Client: Which surface of the target does this nanobody cover?

Consultant: A mostly helical face, with adjoining loops, on a Bacillota nucleotidyl transferase of the AbiEii/AbiGii toxin family. Every structure and binding change here is computed, not measured.

Client: The target is: MKVQSIERTLADKIFAICDYYLQDNITRHSRHLYDIYKLLPLVPLDDTFKNLILEVRNIRATSPICPSANPNISISKLLRQIVEKQSYKTDYDTLTIGLLDEKIPYNTAITALLEIIKSNIFE

The starting nanobody is: QVQLQESGGGLVQPGGSLRLSCAASGDISSIYLIGWYRQSPGKQRELVATIDSNGDTEHVYSVKGRFTISRENAKNAWYLQMNSLKPEDTGVYYCHAIFYYAPNSWGQGTQVTVSS

In silico complex, binder last:
Amino acid sequence: MKVQSIERTLADKIFAICDYYLQDNITRHSRHLYDIYKLLPLVPLDDTFKNLILEVRNIRATSPICPSANPNISISKLLRQIVEKQSYKTDYDTLTIGLLDEKIPYNTAITALLEIIKSNIFE
Amino acid sequence: QVQLQESGGGLVQPGGSLRLSCAASGDISSIYLIGWYRQSPGKQRELVATIDSNGDTEHVYSVKGRFTISRENAKNAWYLQMNSLKPEDTGVYYCHAIFYYAPNSWGQGTQVTVSS
């Protein structure tokens, strides 16, 4: 039995929202934005996390459903596109918000992606 | 660096109204989201309302229908119109700017007291 760390969970969710975005497969996946928002304050964005990102990326690169793991793909660029295009907003507002105990608006949840971009942790 | 200054707080009776203002100095062109937060005595700071760069607004359930966030582009200012005020609305109200690609900014806060 395998217990996934909070850090690994955060990294996996960041790749997942990029994968769903690249695959135009948004429906029912905007919950990951809320999860990233809740997880981000718990994870130091330091060199240890950066090394974990590299490890997660190597593992995911062996899967055909993980296009964001391709080393030629910029995660920071994808996150900027997701924020700017509001790709997850409709799904979040129609499906995800109703599932939350704490009703965090889309515009608030998406700020976690801005913080990840500003940290340069994927650069 | 953008600096935010809140004003418009004060003492008001239950059922009354106040309009809070948040004025920005500096370059506001990269602001993604403006939010009003409040902090009641002994509690954590909580979100009240947001407005994004497209003008889309969100309000938390406890203030929906009573509070309205808005902006005035000509003055680089944002407002929180607070109607039907209740004692539980008492607290320090903060303006918060989230930027696309720069560090975020908080105002210093303005006191709102709802009491007979």
């Amino acid at each position: 039995m395998k217990v996934q760390s909070i850090e690994r969970t955060l990294a996996d969710k960041i790749f997942a929202i990029c994968d769903y975005y690249l695959q135009d497969n948004i429906t029912r996946h905007s919950r990951h934005l809320y999860d990233i928002y809740k997880l981000l304050p718990l994870v130091p964005l330091d060199d240890t996390f950066k090394n974990l990102i590299l490890e997660v990326r190597n593992i995911r690169a062996t899967s055909p459903i993980c296009p964001s793991a391709n080393p030629n793909i910029s995660i920071s660029k994808l996150l900027r596109q997701i924020v700017e295009k509001q790709s997850y907003k409709t799904d979040y507002d129609t499906l995800t918000i109703g599932l939350l105990d704490e009703k965090i608006p889309y515009n608030t949840a998406i700020t976690a992606l801005l913080e990840i971009i500003k940290s340069n942790i994927f650069e | 660096q953008v600096q935010l200054q809140e004003s418009g707080g004060g003492l008001v009776q239950p059922g009354g109204s106040l309009r809070l203002s948040c004025a920005a100095s500096g370059d506001i062109s990269s602001i993604y989201l403006i939010g009003w937060y409040r902090q009641s005595p002994g509690k954590q700071r909580e979100l009240v309302a947001t407005i994004d760069s497209n003008g889309d607004t969100e309000h938390v359930y406890s203030v929906k229908g009573r509070f309205t966030i808005s902006r005035e582009n000509a003055k680089n200012a944002w407002y929180l119109q607070m109607n039907s005020l209740k004692p539980e609305d008492t607290g320090v109200y903060y303006c918060h700017a989230i930027f696309y690609y720069a560090p975020n900014s908080w105002g210093q806060g303005t006191q709102v007291t709802v009491s007979s």

I number sequentially along each chain, without an antibody scheme. The first candidate is L33K, in CDR1, where the binder's leucine rests against the target's N107. Would you expect it to destabilise the complex?

Consultant: Yes, the complex is likely destabilised. No reliable pose emerges, but a buried charge may be costly here.

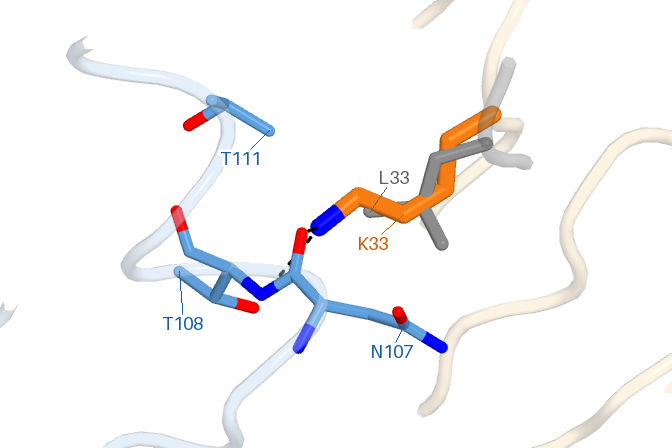
L33K near target N107, T108 and T111, with the old side chain gray, the new one orange and target residues blue. These views use one predicted model apiece and draw its polar contacts as dashes; only those that persist from model to model count as bonds in the text.

Client: Next, N54L with Y100L. In CDR2, N54 has no consistent contact; in CDR3, Y100 lies against target V83. Gain, loss or no change?

Consultant: A predicted loss. The binding geometry is uncertain, and neither mutation can be blamed individually.

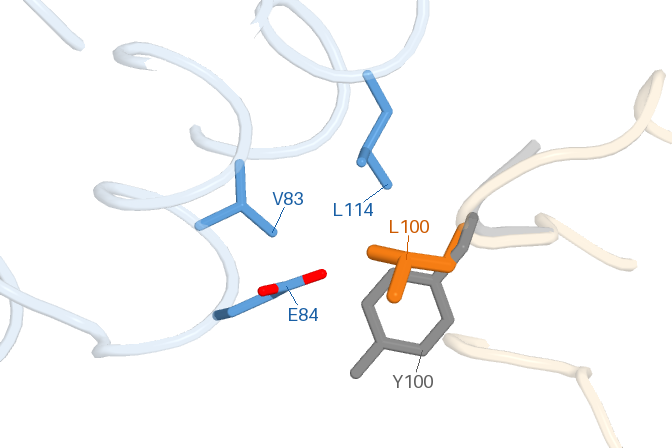
Y100L near target V83, E84 and L114.

Client: D56L with N104V: CDR2's D56 grazes target N107, while CDR3's N104 hydrogen-bonds to target E115 and K118. Is this a stronger binder than the running best?

Consultant: No, weaker by prediction, with no dependable pose. Valine's side chain cannot form those hydrogen bonds, though D56L may contribute.

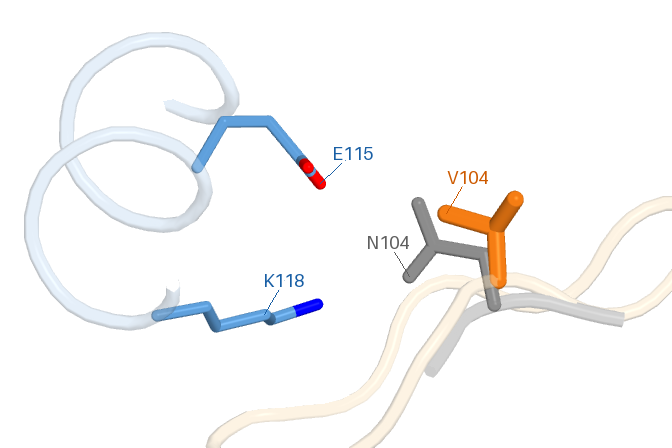
N104V overlaid on the earlier pose, near target E115 and K118.

Client: Y100Q alone replaces the ring touching target V83. Does it retain, exceed or fall short of the running best's binding?

Consultant: It is predicted to fall short. Its placement is unresolved; the ring's packing may matter in this starting design.

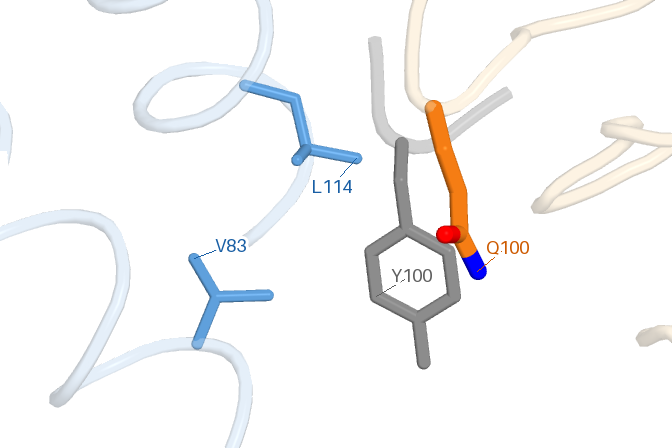
Y100Q near target V83 and L114.

Client: In CDR3, I98 touches target T111, and Y101 lies against target R80 and I117 while hydrogen-bonding to E84. Does I98Y with Y101M raise, lower or preserve binding?

Consultant: It roughly preserves predicted binding, but without a trustworthy pose to explain why. The starting design remains the running best.

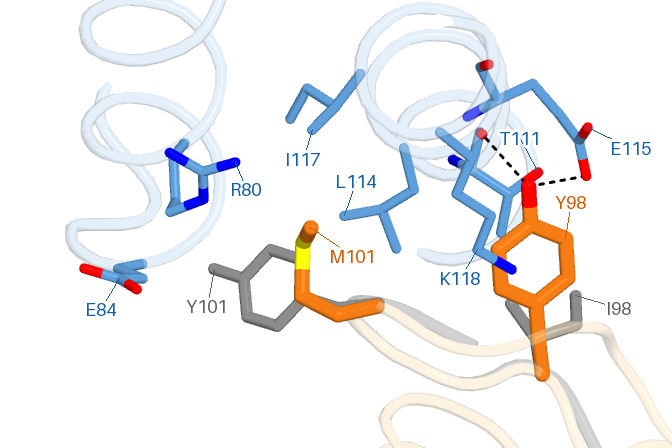
I98Y and Y101M near target R80, E84, T111 and I117.

Client: N104Y puts a ring where asparagine bonds to target E115 and K118. Is the binder worse for it?

Consultant: Yes, it is expected to bind worse. The pose is uncertain, but together with the valine candidate, this suggests those charges prefer a compact amide, which both donates and accepts hydrogen bonds.

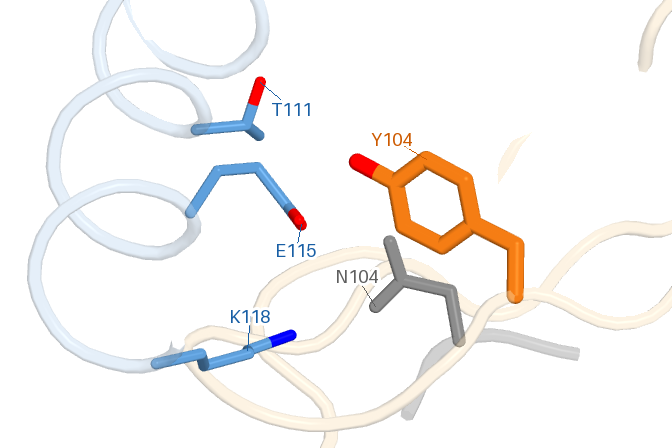
N104Y overlaid on the earlier pose, near target E115 and K118.

Client: CDR2's D52 brushes target N107, and I98 touches target T111. Would D52N with I98V destabilise the complex?

Consultant: No, it is likely stabilised greatly, and this becomes the running best. N52 and V98 keep similar contacts, while binder Y101 loses its bond to target E84, so contacts don't explain the gain. Removing a charge or trimming bulk might help.

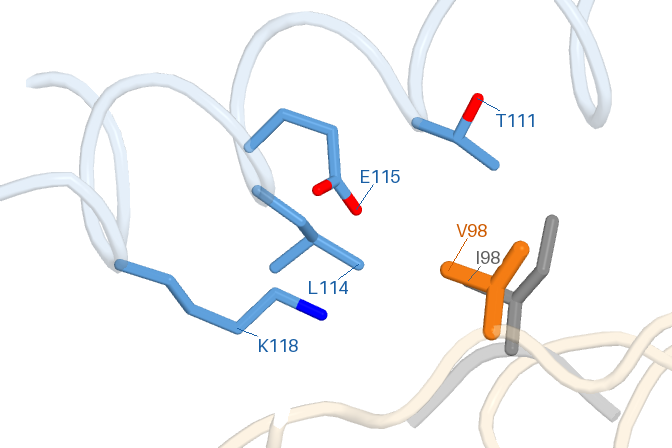
I98V near target T111, L114, E115 and K118.

Client: On that design, CDR2's E58 lies against target P105, and V98 against T111. Gain, loss or no change from E58R with V98H?

Consultant: A large predicted loss, with no reliable pose. The charge reversal, the polar ring or both could be responsible.

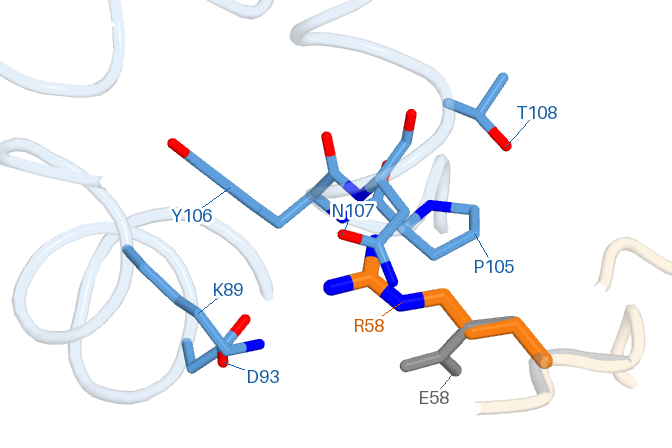
E58R overlaid on the earlier pose, near target K89, D93 and P105.

Client: E58Y also changes that P105 contact, and comes with F99Y in CDR3, where the backbone hydrogen-bonds to target K118. Is this candidate stronger?

Consultant: No, it is modelled as weaker. Y58 covers target I104 and P105, and Y99 keeps the backbone bond. Binder Y32 also reaches target N107, and Y101 regains E84. These added contacts don't account for the loss.

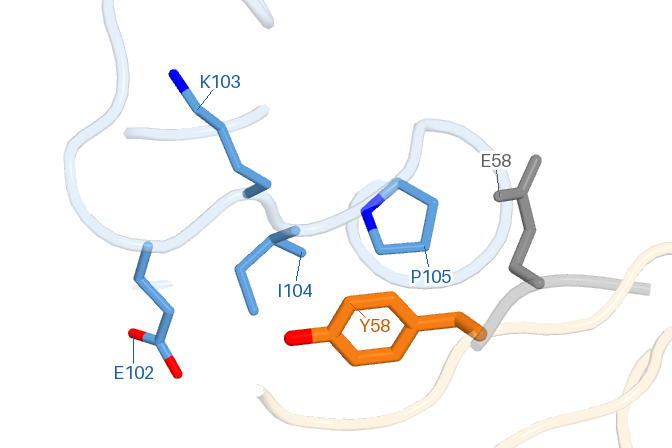
E58Y near target I104 and P105.

Client: CDR1's Y32 nestles against target I110, T111 and L114. Does Y32K retain, exceed or fall short of the running best's binding?

Consultant: It falls far short in the prediction. No pose is dependable, but this largely hydrophobic patch probably wants a broad ring, which flexible, charged lysine replaces poorly.

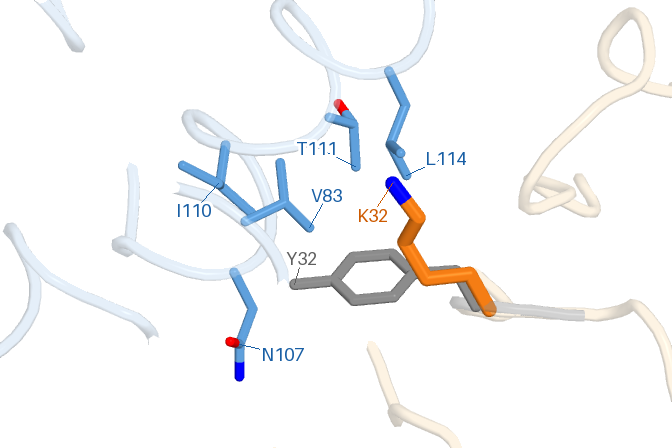
Y32K overlaid on the earlier pose, near target I110, T111 and L114.

Client: Now L33K on the running best, where the leucine also touches target N107. Does it raise, lower or preserve binding?

Consultant: It sharply lowers predicted binding, again without a settled pose. Lysine's length or charge seems unwelcome in both backgrounds.

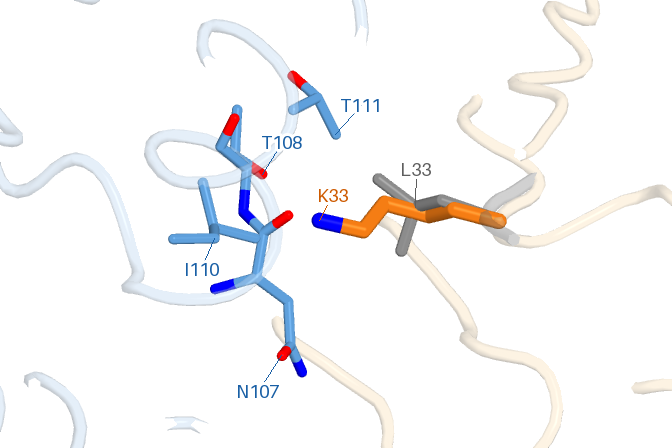
L33K overlaid on the earlier pose, near target N107, T108 and T111.

Client: L33S replaces that same leucine, alongside Y100Q; Y100 now only skims target R80, L114 and K118. Is this a worse binder?

Consultant: No, it is expected to bind about the same, so neither mutation is kept. S33 grazes target T111, and Q100 makes a backbone-mediated hydrogen bond with R80. Leucine seems dispensable, and the loosely engaged tyrosine may matter less now, though the mutations could offset each other.

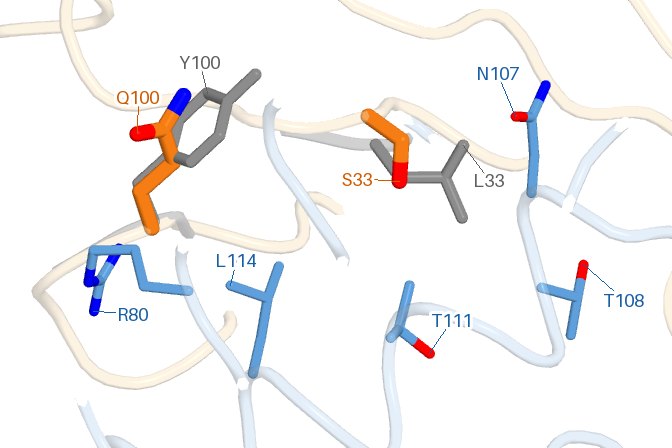
Y100Q and L33S near target R80, N107 and T111.

Client: CDR2's T50 just reaches target T108. Would T50N destabilise the complex?

Consultant: No, it is likely stabilised, giving a new running best. N50 hydrogen-bonds to T108, and binder E58 gains a bond to target N107. The amide probably reaches polar partners that threonine cannot.

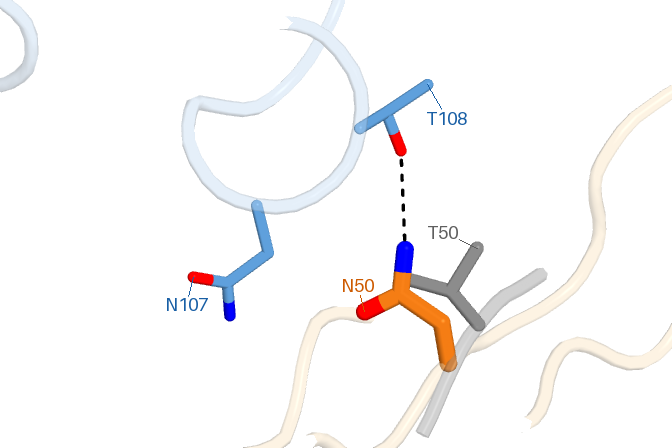
T50N near target N107 and T108.

Client: D56 lightly touches target Q86 and N107, and CDR3's A102 bonds through its backbone to target K118. Gain, loss or no change from D56S with A102E?

Consultant: A predicted gain, and both carry forward. S56 makes a backbone-mediated bond with N107, and E102 keeps the K118 bond. Binder N50 now bonds to N107 too, while E58 loses that bond and sits near the like-charged target D93. Better bonding around N107 may help, as may glutamate's charge near K118.

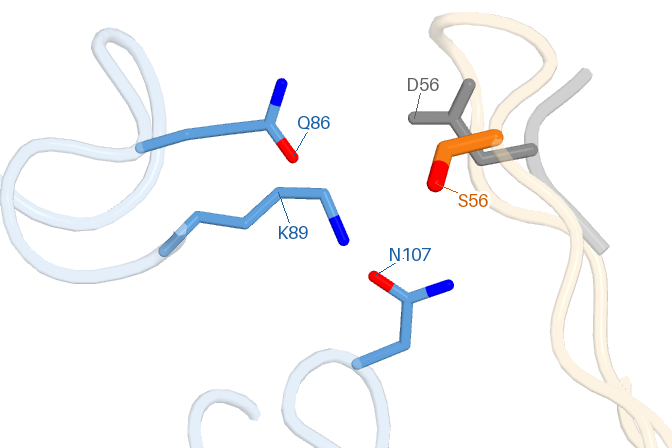
D56S near target Q86, K89 and N107.

Client: CDR2's T57 skims target N107, and Y100 skims R80, L114 and K118. Is T57K with Y100R stronger than the running best?

Consultant: Yes, stronger by prediction, so it takes over. R100 forms a salt bridge with target E84, K57 has no consistent contact, and binder Y32 loses its packing against target T111. The charge pair is a plausible cause, though neither mutation appears alone.

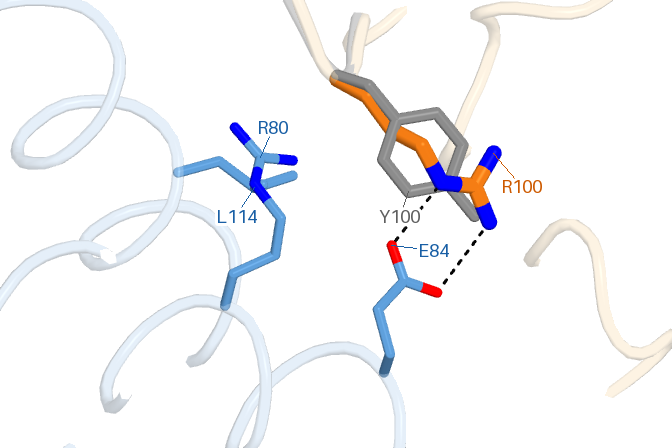
Y100R near target R80, E84 and L114.

Client: Y32 now covers target V83, I110 and L114, while N52 rests on N107 and hydrogen-bonds to it and Q86. Does Y32S with N52Q retain, exceed or fall short of that binding?

Consultant: It is predicted to fall far short, with no reliable pose. Serine probably leaves the hydrophobic patch uncovered, and the longer glutamine may misplace its amide.

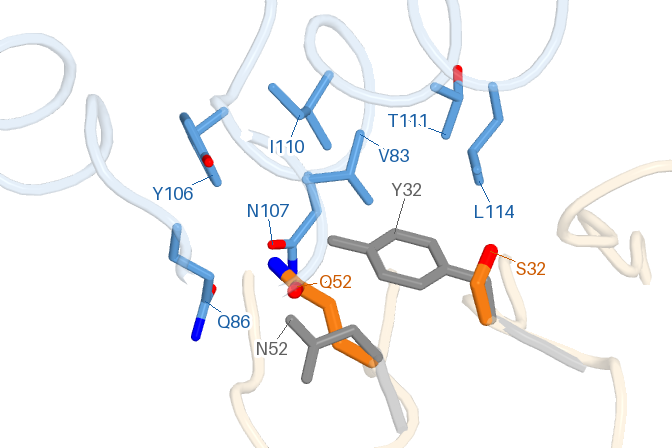
N52Q and Y32S overlaid on the earlier pose, near target V83, Q86, N107 and I110.

Client: Y32R changes that same tyrosine, and L33F the leucine against target N107. Does the pair raise, lower or preserve binding?

Consultant: It greatly lowers computed binding, and the pose is uncertain. That fits the other losses on replacing Y32, although phenylalanine could also crowd N107.

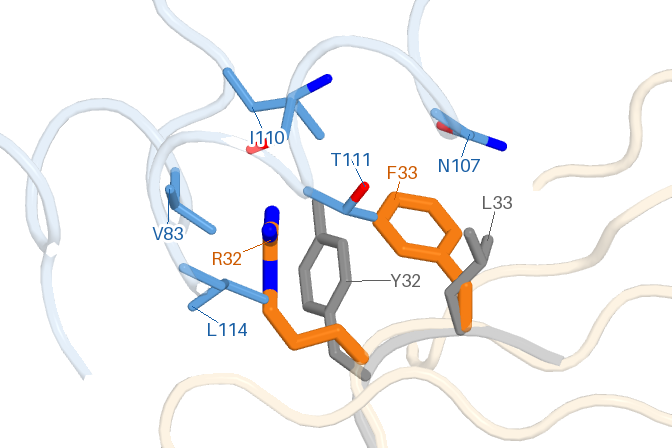
Y32R and L33F overlaid on the earlier pose, near target N107, I110 and L114.

Client: Which design is best overall?

Consultant: The one carrying T50N, D52N, D56S, T57K, I98V, Y100R and A102E. Its interface is confidently modelled, and its predicted binding far exceeds the start's.

Its sequence is: QVQLQESGGGLVQPGGSLRLSCAASGDISSIYLIGWYRQSPGKQRELVANINSNGSKEHVYSVKGRFTISRENAKNAWYLQMNSLKPEDTGVYYCHAVFRYEPNSWGQGTQVTVSS

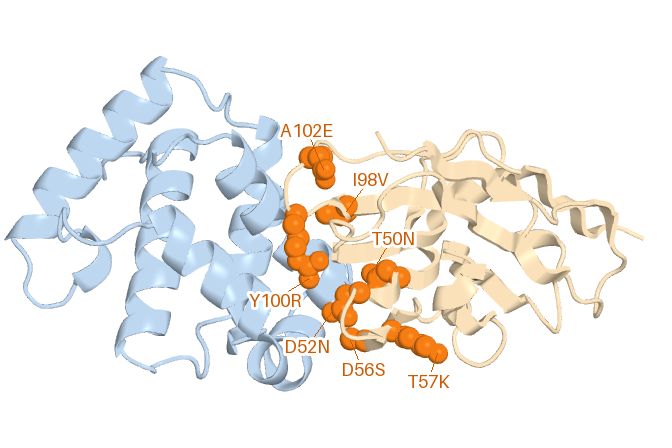
The final complex, with the target pale blue, the binder pale orange and side chains differing from the start as orange spheres.

Client: What does this target want from a binder?

Consultant: The predictions favor tyrosine at binder position 32 over target V83, I110 and L114, and compact polar residues, N50, N52 and S56, around target Q86, N107 and T108. In CDR3, they favor R100 opposite target E84, N104 between E115 and K118, and backbone bonds from positions 99 and 102 to K118. Binder L33, L47, E58 and V98 supply packing along target P105, N107 and T111. Several of these preferences rest on paired mutations, so individual credit is uncertain.

They disfavor charged or tiny replacements for binder Y32, lysine at 33, and valine or tyrosine at 104. Candidates replacing E58 also fare worse, though always with a second mutation, so extra packing there is no assurance of better predicted binding.